# Editing a nanobody against a bacterial DUF190 protein

The site on this bacterial DUF190 domain-containing protein posed a problem of mixed chemistry. Its helices presented hydrophobic side chains right beside acidic and basic ones, so a binder had to cover the greasy surface while leaving the charges either solvated or paired.

The target sequence: MAIKATFFLPQRDNDGRDLTSEINAVQEECFVAFGGWTLMGYFKGVWRMESGVRQTDVSAVYMVILEEVDLPLLEAILKRFKAKTTQEAIFLEVVQNVDIRFL

The starting nanobody (VHH), 118 residues long: QVQLQESGGGLVQAGGSLRLSCAASGSISNIQLTGWYRQAPGKEREFVAAILVTGATFYADSVKGRFTISRDNAKNTVYLQMNSLKPEDTAVYYCAVFKLGPILETYWGQGTQVTVSS

In silico complex, binder last:
Amino acid sequence: MAIKATFFLPQRDNDGRDLTSEINAVQEECFVAFGGWTLMGYFKGVWRMESGVRQTDVSAVYMVILEEVDLPLLEAILKRFKAKTTQEAIFLEVVQNVDIRFL
Amino acid sequence: QVQLQESGGGLVQAGGSLRLSCAASGSISNIQLTGWYRQAPGKEREFVAAILVTGATFYADSVKGRFTISRDNAKNTVYLQMNSLKPEDTAVYYCAVFKLGPILETYWGQGTQVTVSS
């Protein structure tokens, strides 16, 4: 059963480090594993960190289409991204029961 | 078309080890990913491990640290080394490949039974 997943990757880590190389790895892994990815845009977000500090960030928003059984693979890809950064969490939204057709 | 043949399943005591093999034949160019999945009776098929064409490997949390996926390109064969087996690992294990084409193409093997006794 196909699913649609949407996830956010911040452009900079919490210490200001550029995450372009880490994002490029996620793009390649999603291409190999799922056949592709869509960059939906860039969103500015604000949230409260565990320290209480306000954090503003710009994230690239990605969408991938995958089989539901492969959701743990996508999660593993995103966890590897997280492990290379100081990010406390990675946003992932999953929409199930989508009818995907390639014409 | 890709044909997949799994082997290496069987009965093993808890704490033991098995190595599964997935040999691919046929139109094997452009394989992007080979993965292992498993299905226990009354449960949905679940992801276990994958190796990408780049060599990168990924694991489900339930098997990380115990299972190792690897590939022998000369034999067109992917292996799943399963160590520290638990009764919860009992399932039919399926090999699958993702092949790049104009559509999403996944090919499945017939499966091999792994039974872990306590």

Every structure and every effect on binding described here came from computation, and none from an experiment. Residues are numbered sequentially along each chain, not by an antibody scheme.

In the starting model, the nanobody used both its CDR loops and its framework. Framework residues Y37, R45 and F47 met the target's stretch from V69 to L73, and D61 formed a salt bridge with target K79. Each design below made one edit to the incumbent, the best design up to that point.

Design 1. The edit F58Y added a hydroxyl to a CDR2 ring that packed against the target's E29, L73, A76, I77 and R80. Predicted binding was essentially unchanged, and the starting design remained the incumbent. The tyrosine kept those contacts and formed a hydrogen bond to E29. That bond may only have repaid the cost of stripping water from the two partners.

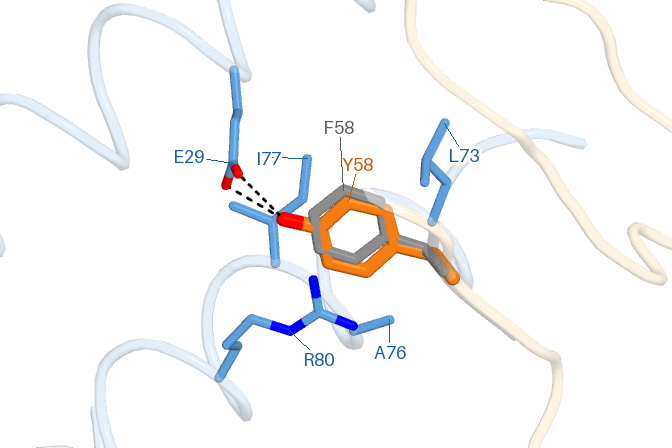
F58Y is shown with the old side chain in gray, the new one in orange, and target residues E29, L73, A76, I77 and R80 in blue. Throughout, dashed lines are the polar contacts of just the one model drawn; only those that persist from model to model count as bonds in the text.

Design 2. In CDR1, L33A cut back a leucine that rested on the target's A33. The result was a large predicted loss. The variant could not be placed on the target with confidence, so it offered no reliable contacts to inspect. A methyl group was probably too short to fill the space the leucine had occupied.

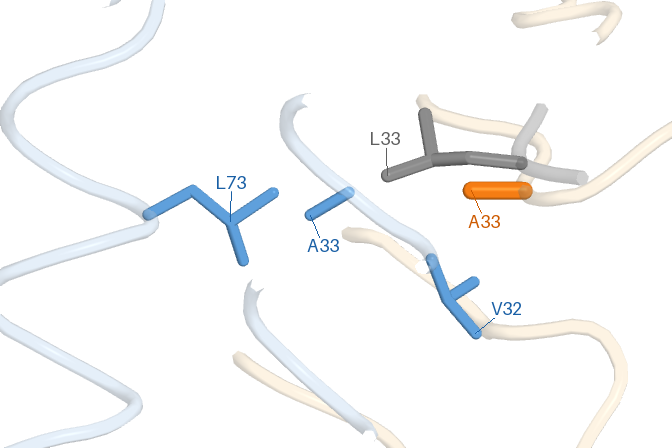
L33A is shown beside target residues V32, A33 and L73.

Design 3. L52D put an aspartate in CDR2 where leucine had lain against target E29 and V32. Predicted binding was much weaker, and the modelled arrangement became uncertain. The edit plausibly cost twice, removing hydrophobic cover from V32 and bringing a negative charge close to E29.

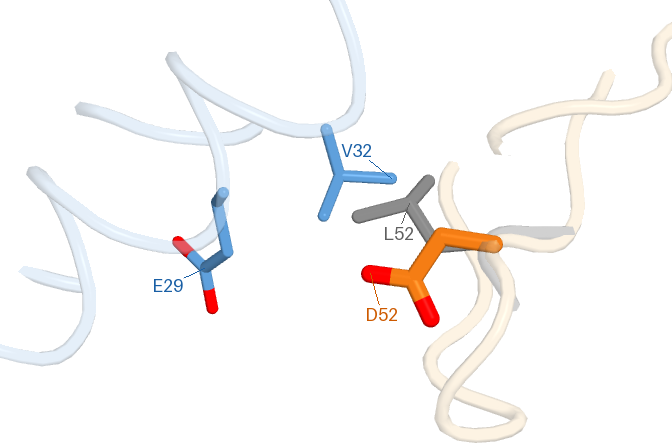
The L52D variant is laid onto the earlier design's pose, with target E29 and V32.

Design 4. The binder's T54, also in CDR2, only grazed target E28, and T54D made it acidic. This left predicted binding about where it had been, and the edit was not kept. The aspartate made no consistent contact with the target. At the rim of the interface, its charge could presumably stay in water, clear of E28.

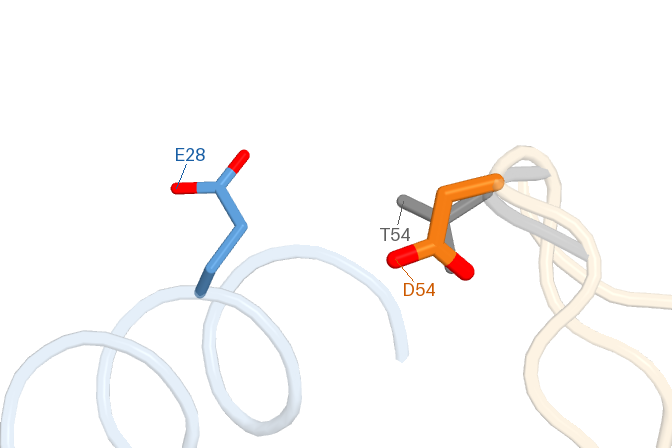
T54D is shown near target E28.

Design 5. F58I exchanged the ring lying among target E29, L73, A76, I77 and R80 for a branched aliphatic group. A large predicted loss followed, with no dependable model of the complex. Isoleucine is thoroughly hydrophobic, but it is shorter and branches next to the backbone, so it probably could not cover the same surface.

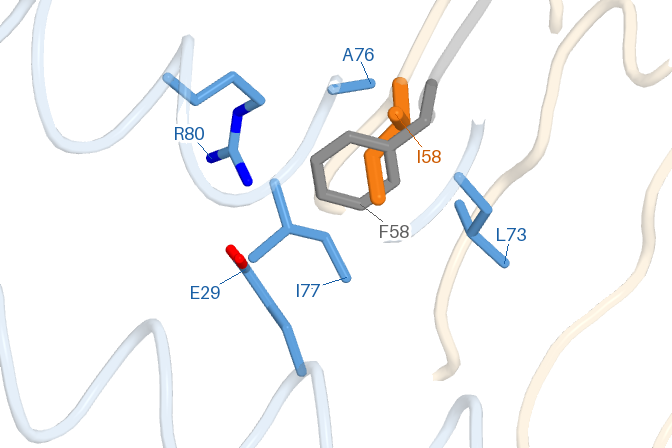
F58I is shown among target residues E29, L73, A76, I77 and R80.

Design 6. With F58M, a flexible sulfur-containing chain replaced the phenylalanine that spanned target E29 and the L73 to R80 helix face. Binding was predicted to be far weaker, and the nanobody's placement was unclear. Methionine has the reach, but it likely lacked the broad, rigid face of a ring.

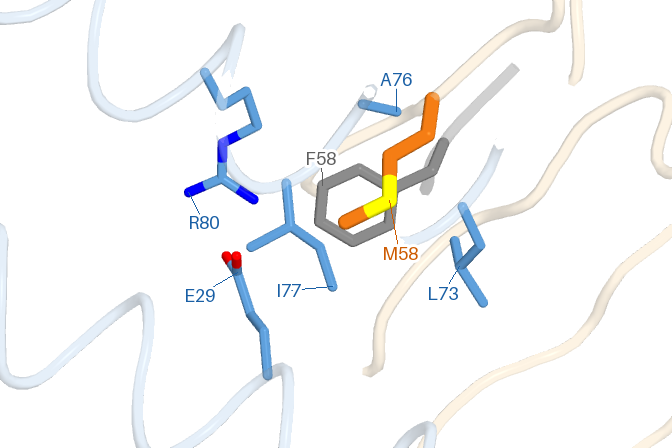
F58M is shown with target E29, L73, A76, I77 and R80.

Design 7. A56S gave a hydroxyl to a CDR2 alanine that just brushed target R80. There was no meaningful predicted change, so the incumbent stayed. The serine came lightly against both E29 and R80 on the target. Such glancing contacts suggested an edge position with little riding on it.

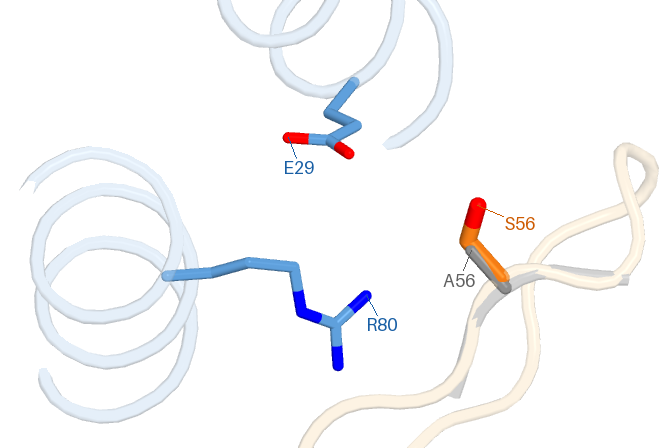
A56S is shown between target E29 and R80.

Design 8. The edit L33Q placed a polar amide where the binder's leucine touched the target's A33. Predicted binding weakened sharply, and no trustworthy complex emerged. Glutamine is close to leucine in size, so polarity was the likelier problem: an alanine's methyl group offers an amide no hydrogen bond.

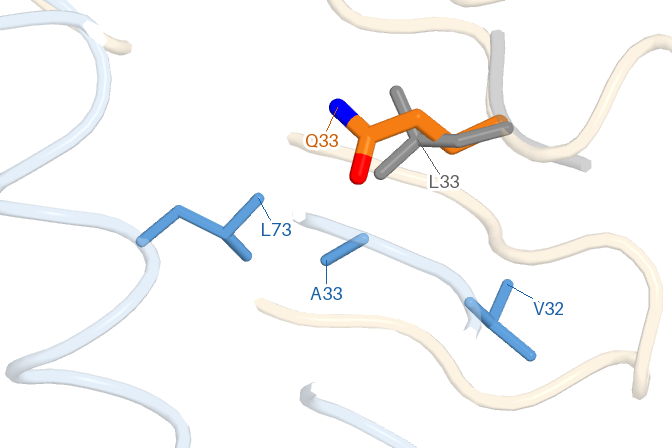
L33Q is shown next to target V32, A33 and L73.

Design 9. Q32F installed an aromatic ring in CDR1, in place of a glutamine that packed on target V32. The predicted loss was large, and the model no longer settled on a convincing orientation. Phenylalanine might seem a natural partner for valine, and the contacts did not explain the result. The ring may have been too bulky here, or may have disturbed the loop.

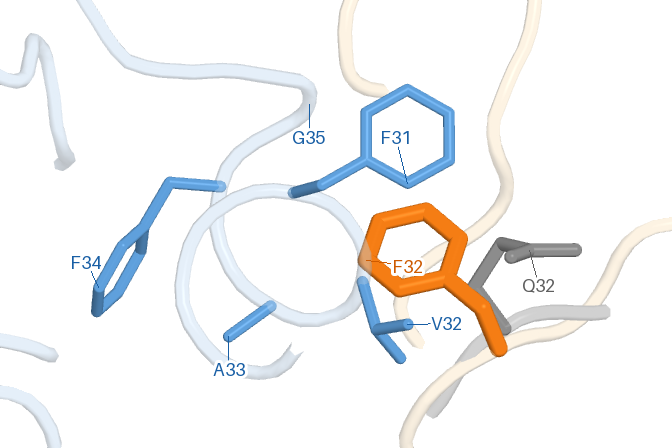
Q32F is shown alongside target F31, V32, A33, F34 and G35.

Design 10. F58Q traded the CDR2 ring, with its contacts to target E29, L73, A76, I77 and R80, for a glutamine. Predicted binding came out much weaker, without a reliable binding geometry. An amide could in principle pair with E29 or R80, but it would be poor cover for the nonpolar residues between them.

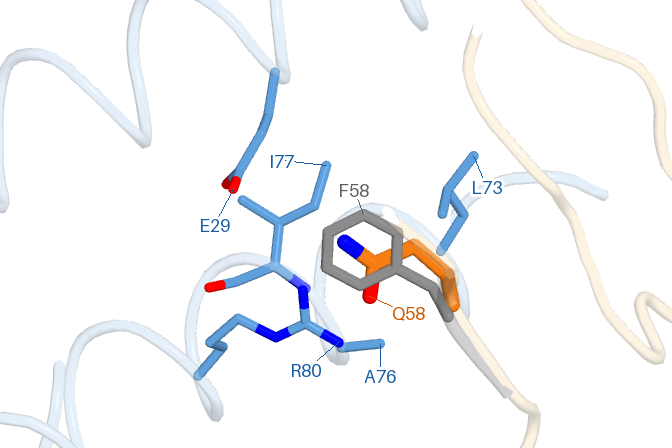
The F58Q variant is laid onto the earlier design's pose, with target E29, L73, A76, I77 and R80.

Design 11. L33V shortened the binder's leucine over target A33 by one carbon. Predicted binding was weaker, though the loss was smaller than with alanine or glutamine. The valine still touched A33, but the binder's Y37 lost its packing against target D70. Staying hydrophobic seemed to preserve the complex, while the altered shape may have shifted how the framework sat.

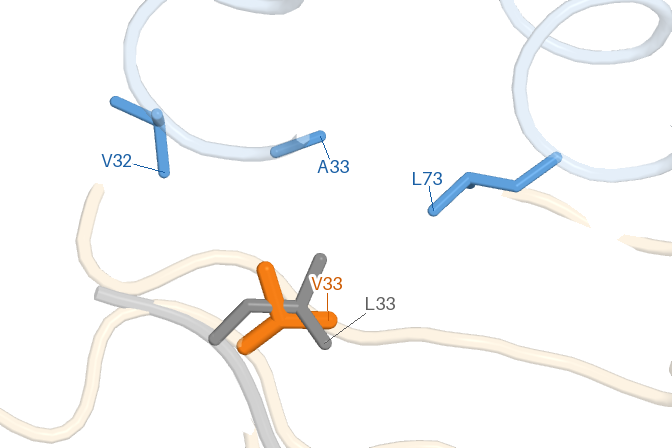
L33V is shown with target V32, A33 and L73.

Design 12. L52P substituted proline for the CDR2 leucine that contacted target E29 and V32. The edit brought a large predicted loss and left the binding arrangement in doubt. Proline adds no charge, but like aspartate it lacks leucine's hydrophobic reach. It may also have forced the loop's backbone into a different shape.

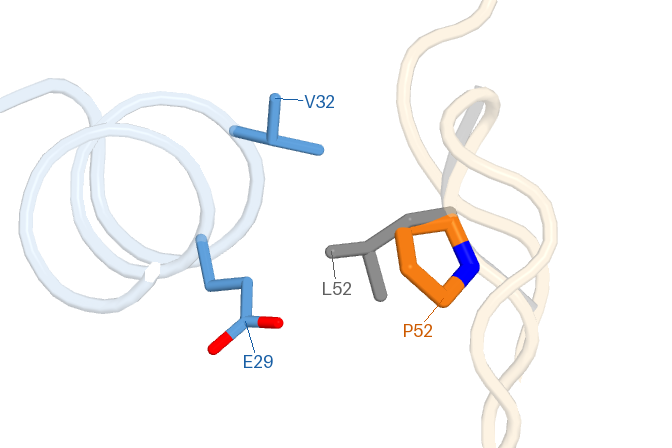
L52P is shown beside target E29 and V32.

Design 13. F58R introduced a positive charge where the ring had touched target E29, L73, A76, I77 and R80. Predicted binding was far weaker, and the complex could not be modelled with confidence. Any attraction to E29 was probably outweighed by the nearby positive charge of R80 and by the loss of aromatic packing.

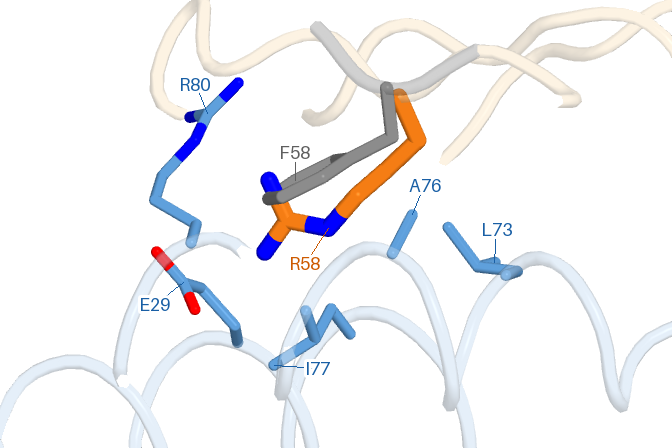
The F58R variant is laid onto the earlier design's pose, among target E29, L73, A76, I77 and R80.

Design 14. L33Y enlarged the CDR1 side chain facing the target's A33. This gave a predicted loss, of the moderate kind seen with valine. The tyrosine kept the A33 contact, reached target L73 and D70, and hydrogen bonded to D70. Binder L52 also gained contact with target L73, as did binder W108 with target V69. However, the binder's Y37 lost both its packing and its hydrogen bond to D70, and its F47 came off L73. The larger ring apparently won its contacts by displacing more useful ones.

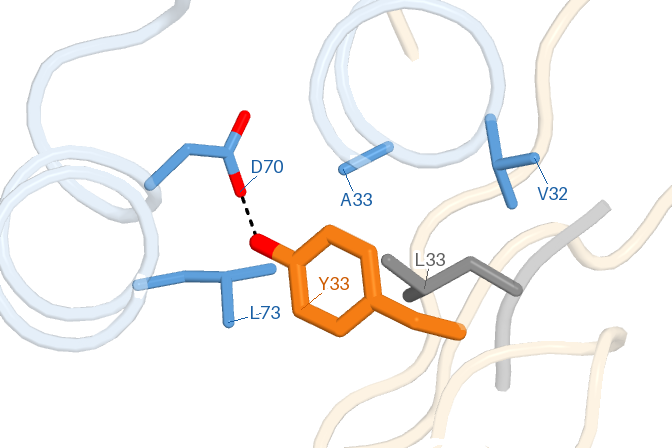
L33Y is shown with target V32, A33, D70 and L73.

Design 15. T54H set an imidazole ring at the CDR2 position that lightly touched target E28. Binding was predicted to weaken greatly, and the nanobody had no well-defined placement. So faint an original contact did not account for this. Since aspartate had been tolerated, histidine's greater bulk or an effect on the loop was a possible cause.

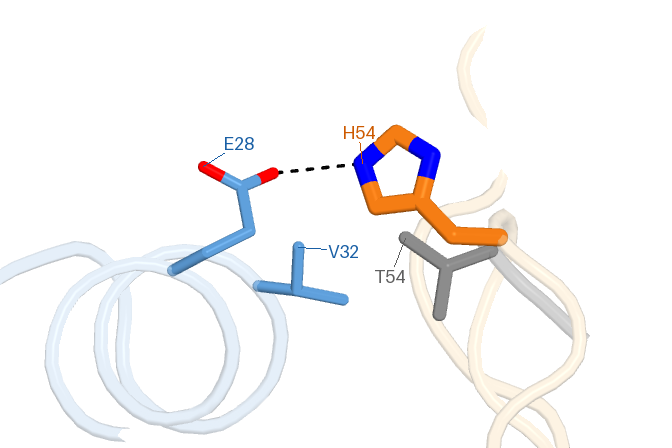
T54H is shown near target E28 and V32.

Design 16. A50W replaced a small CDR2 alanine, packed against target L73, with the largest side chain available. A large predicted loss resulted, with no credible model of the bound state. Alanine was already close enough to touch the target, so an indole probably had nowhere to go without pushing the proteins apart.

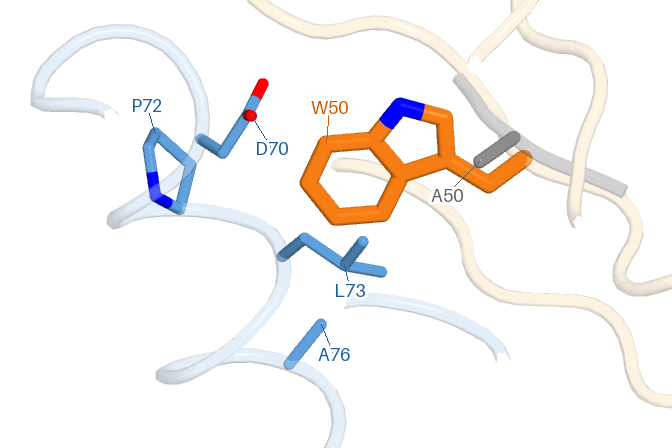
A50W is shown facing target D70, P72, L73 and A76.

Design 17. F58L put leucine in place of the ring that bridged target E29 and the helix bearing L73, A76, I77 and R80. Predicted binding was much weaker, and the bound orientation was uncertain. Of the replacements at this position, only tyrosine had held level, which pointed to a need for aromatic shape beyond hydrophobicity alone.

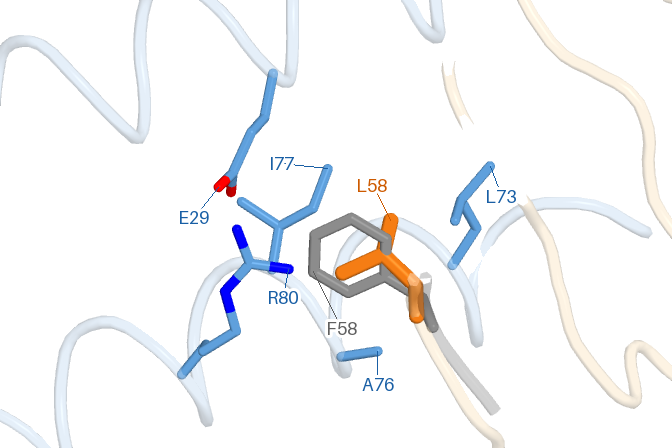
F58L is shown with target E29, L73, A76, I77 and R80.

Design 18. T57I made a CDR2 threonine nonpolar, at a position whose backbone hydrogen bonded to target R80. Predicted binding was stronger, and this design became the incumbent. The isoleucine itself made only marginal contact with R80, so new contacts did not explain the gain. It keeps threonine's branching near the backbone and may have steadied the strand that carries the binder's F58.

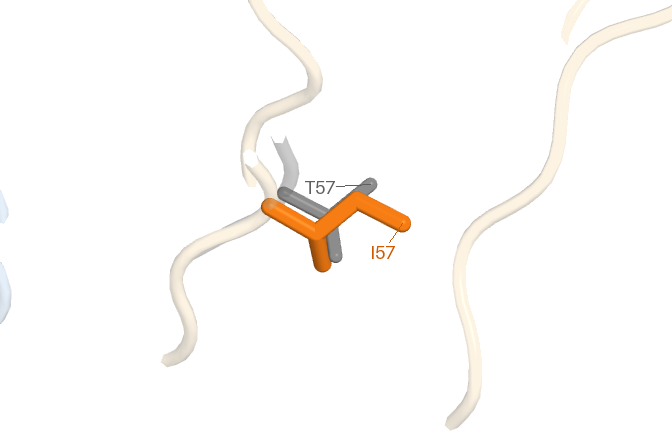
T57I is shown with no target residue close enough to be drawn.

Design 19. On the incumbent carrying T57I, F98K swapped in lysine for a CDR3 phenylalanine that lay against target D70. The predicted gain was large, and this design took over as the incumbent. The lysine formed a salt bridge with D70, and the binder's L104 gained contact with target G35. A nonpolar ring offers a carboxylate little in return for shielding it from water, so supplying an opposite charge was the likely benefit.

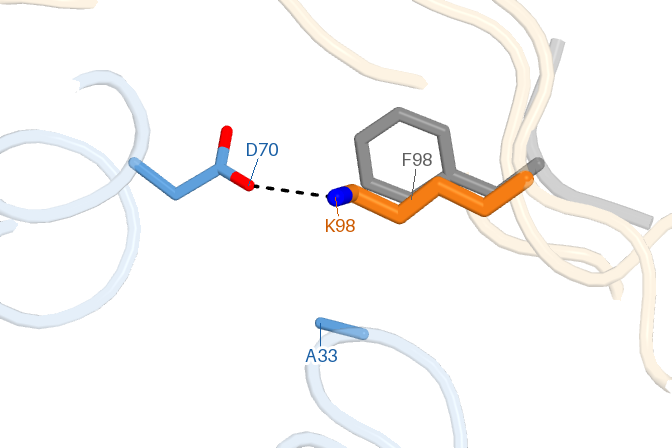
F98K is shown with target A33 and D70.

The best design overall carried T57I and F98K, and its predicted binding was much stronger than that of the starting nanobody. Its interface was modelled with confidence and included the backbone hydrogen bond from position 57 to target R80.

The final sequence: QVQLQESGGGLVQAGGSLRLSCAASGSISNIQLTGWYRQAPGKEREFVAAILVTGAIFYADSVKGRFTISRDNAKNTVYLQMNSLKPEDTAVYYCAVKKLGPILETYWGQGTQVTVSS

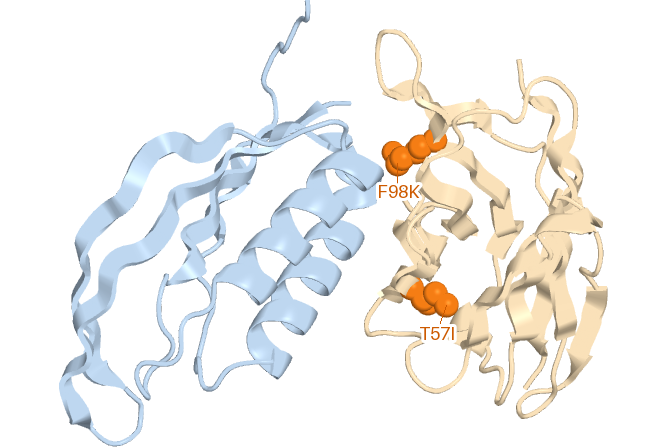
The whole final complex is shown with the target in pale blue, the binder in pale orange, and the side chains that differ from the start as orange spheres.

For this target, the predictions favored a closely fitted hydrophobic center with polar partners for the surrounding charges. Binder position 58 needed an aromatic ring, phenylalanine or tyrosine, across target E29, L73, A76, I77 and R80. Leucine was the best residue tried at binder position 33, over the target's A33, and at position 52, over its E29 and V32. The binder's small A50 and its Q32 were better left alone than given large rings.

Around that center, the predictions favored lysine at binder position 98 to pair with target D70, and isoleucine at position 57 for less clear reasons. The framework supplied Y37 against target V69 and D70, R45 against V69, F47 against P72 and L73, and D61 against K79, though none of these binder residues was edited. Also untested was the binder's E44, which lay near the like-charged E68 of the target in the final model.

The edits to avoid, by these predictions, were non-aromatic residues at binder position 58, smaller or polar ones at 33, aspartate or proline at 52, and added bulk at 32, 33, 50 or 54. Small polar replacements at 54 and 56 were tolerated but brought no predicted gain.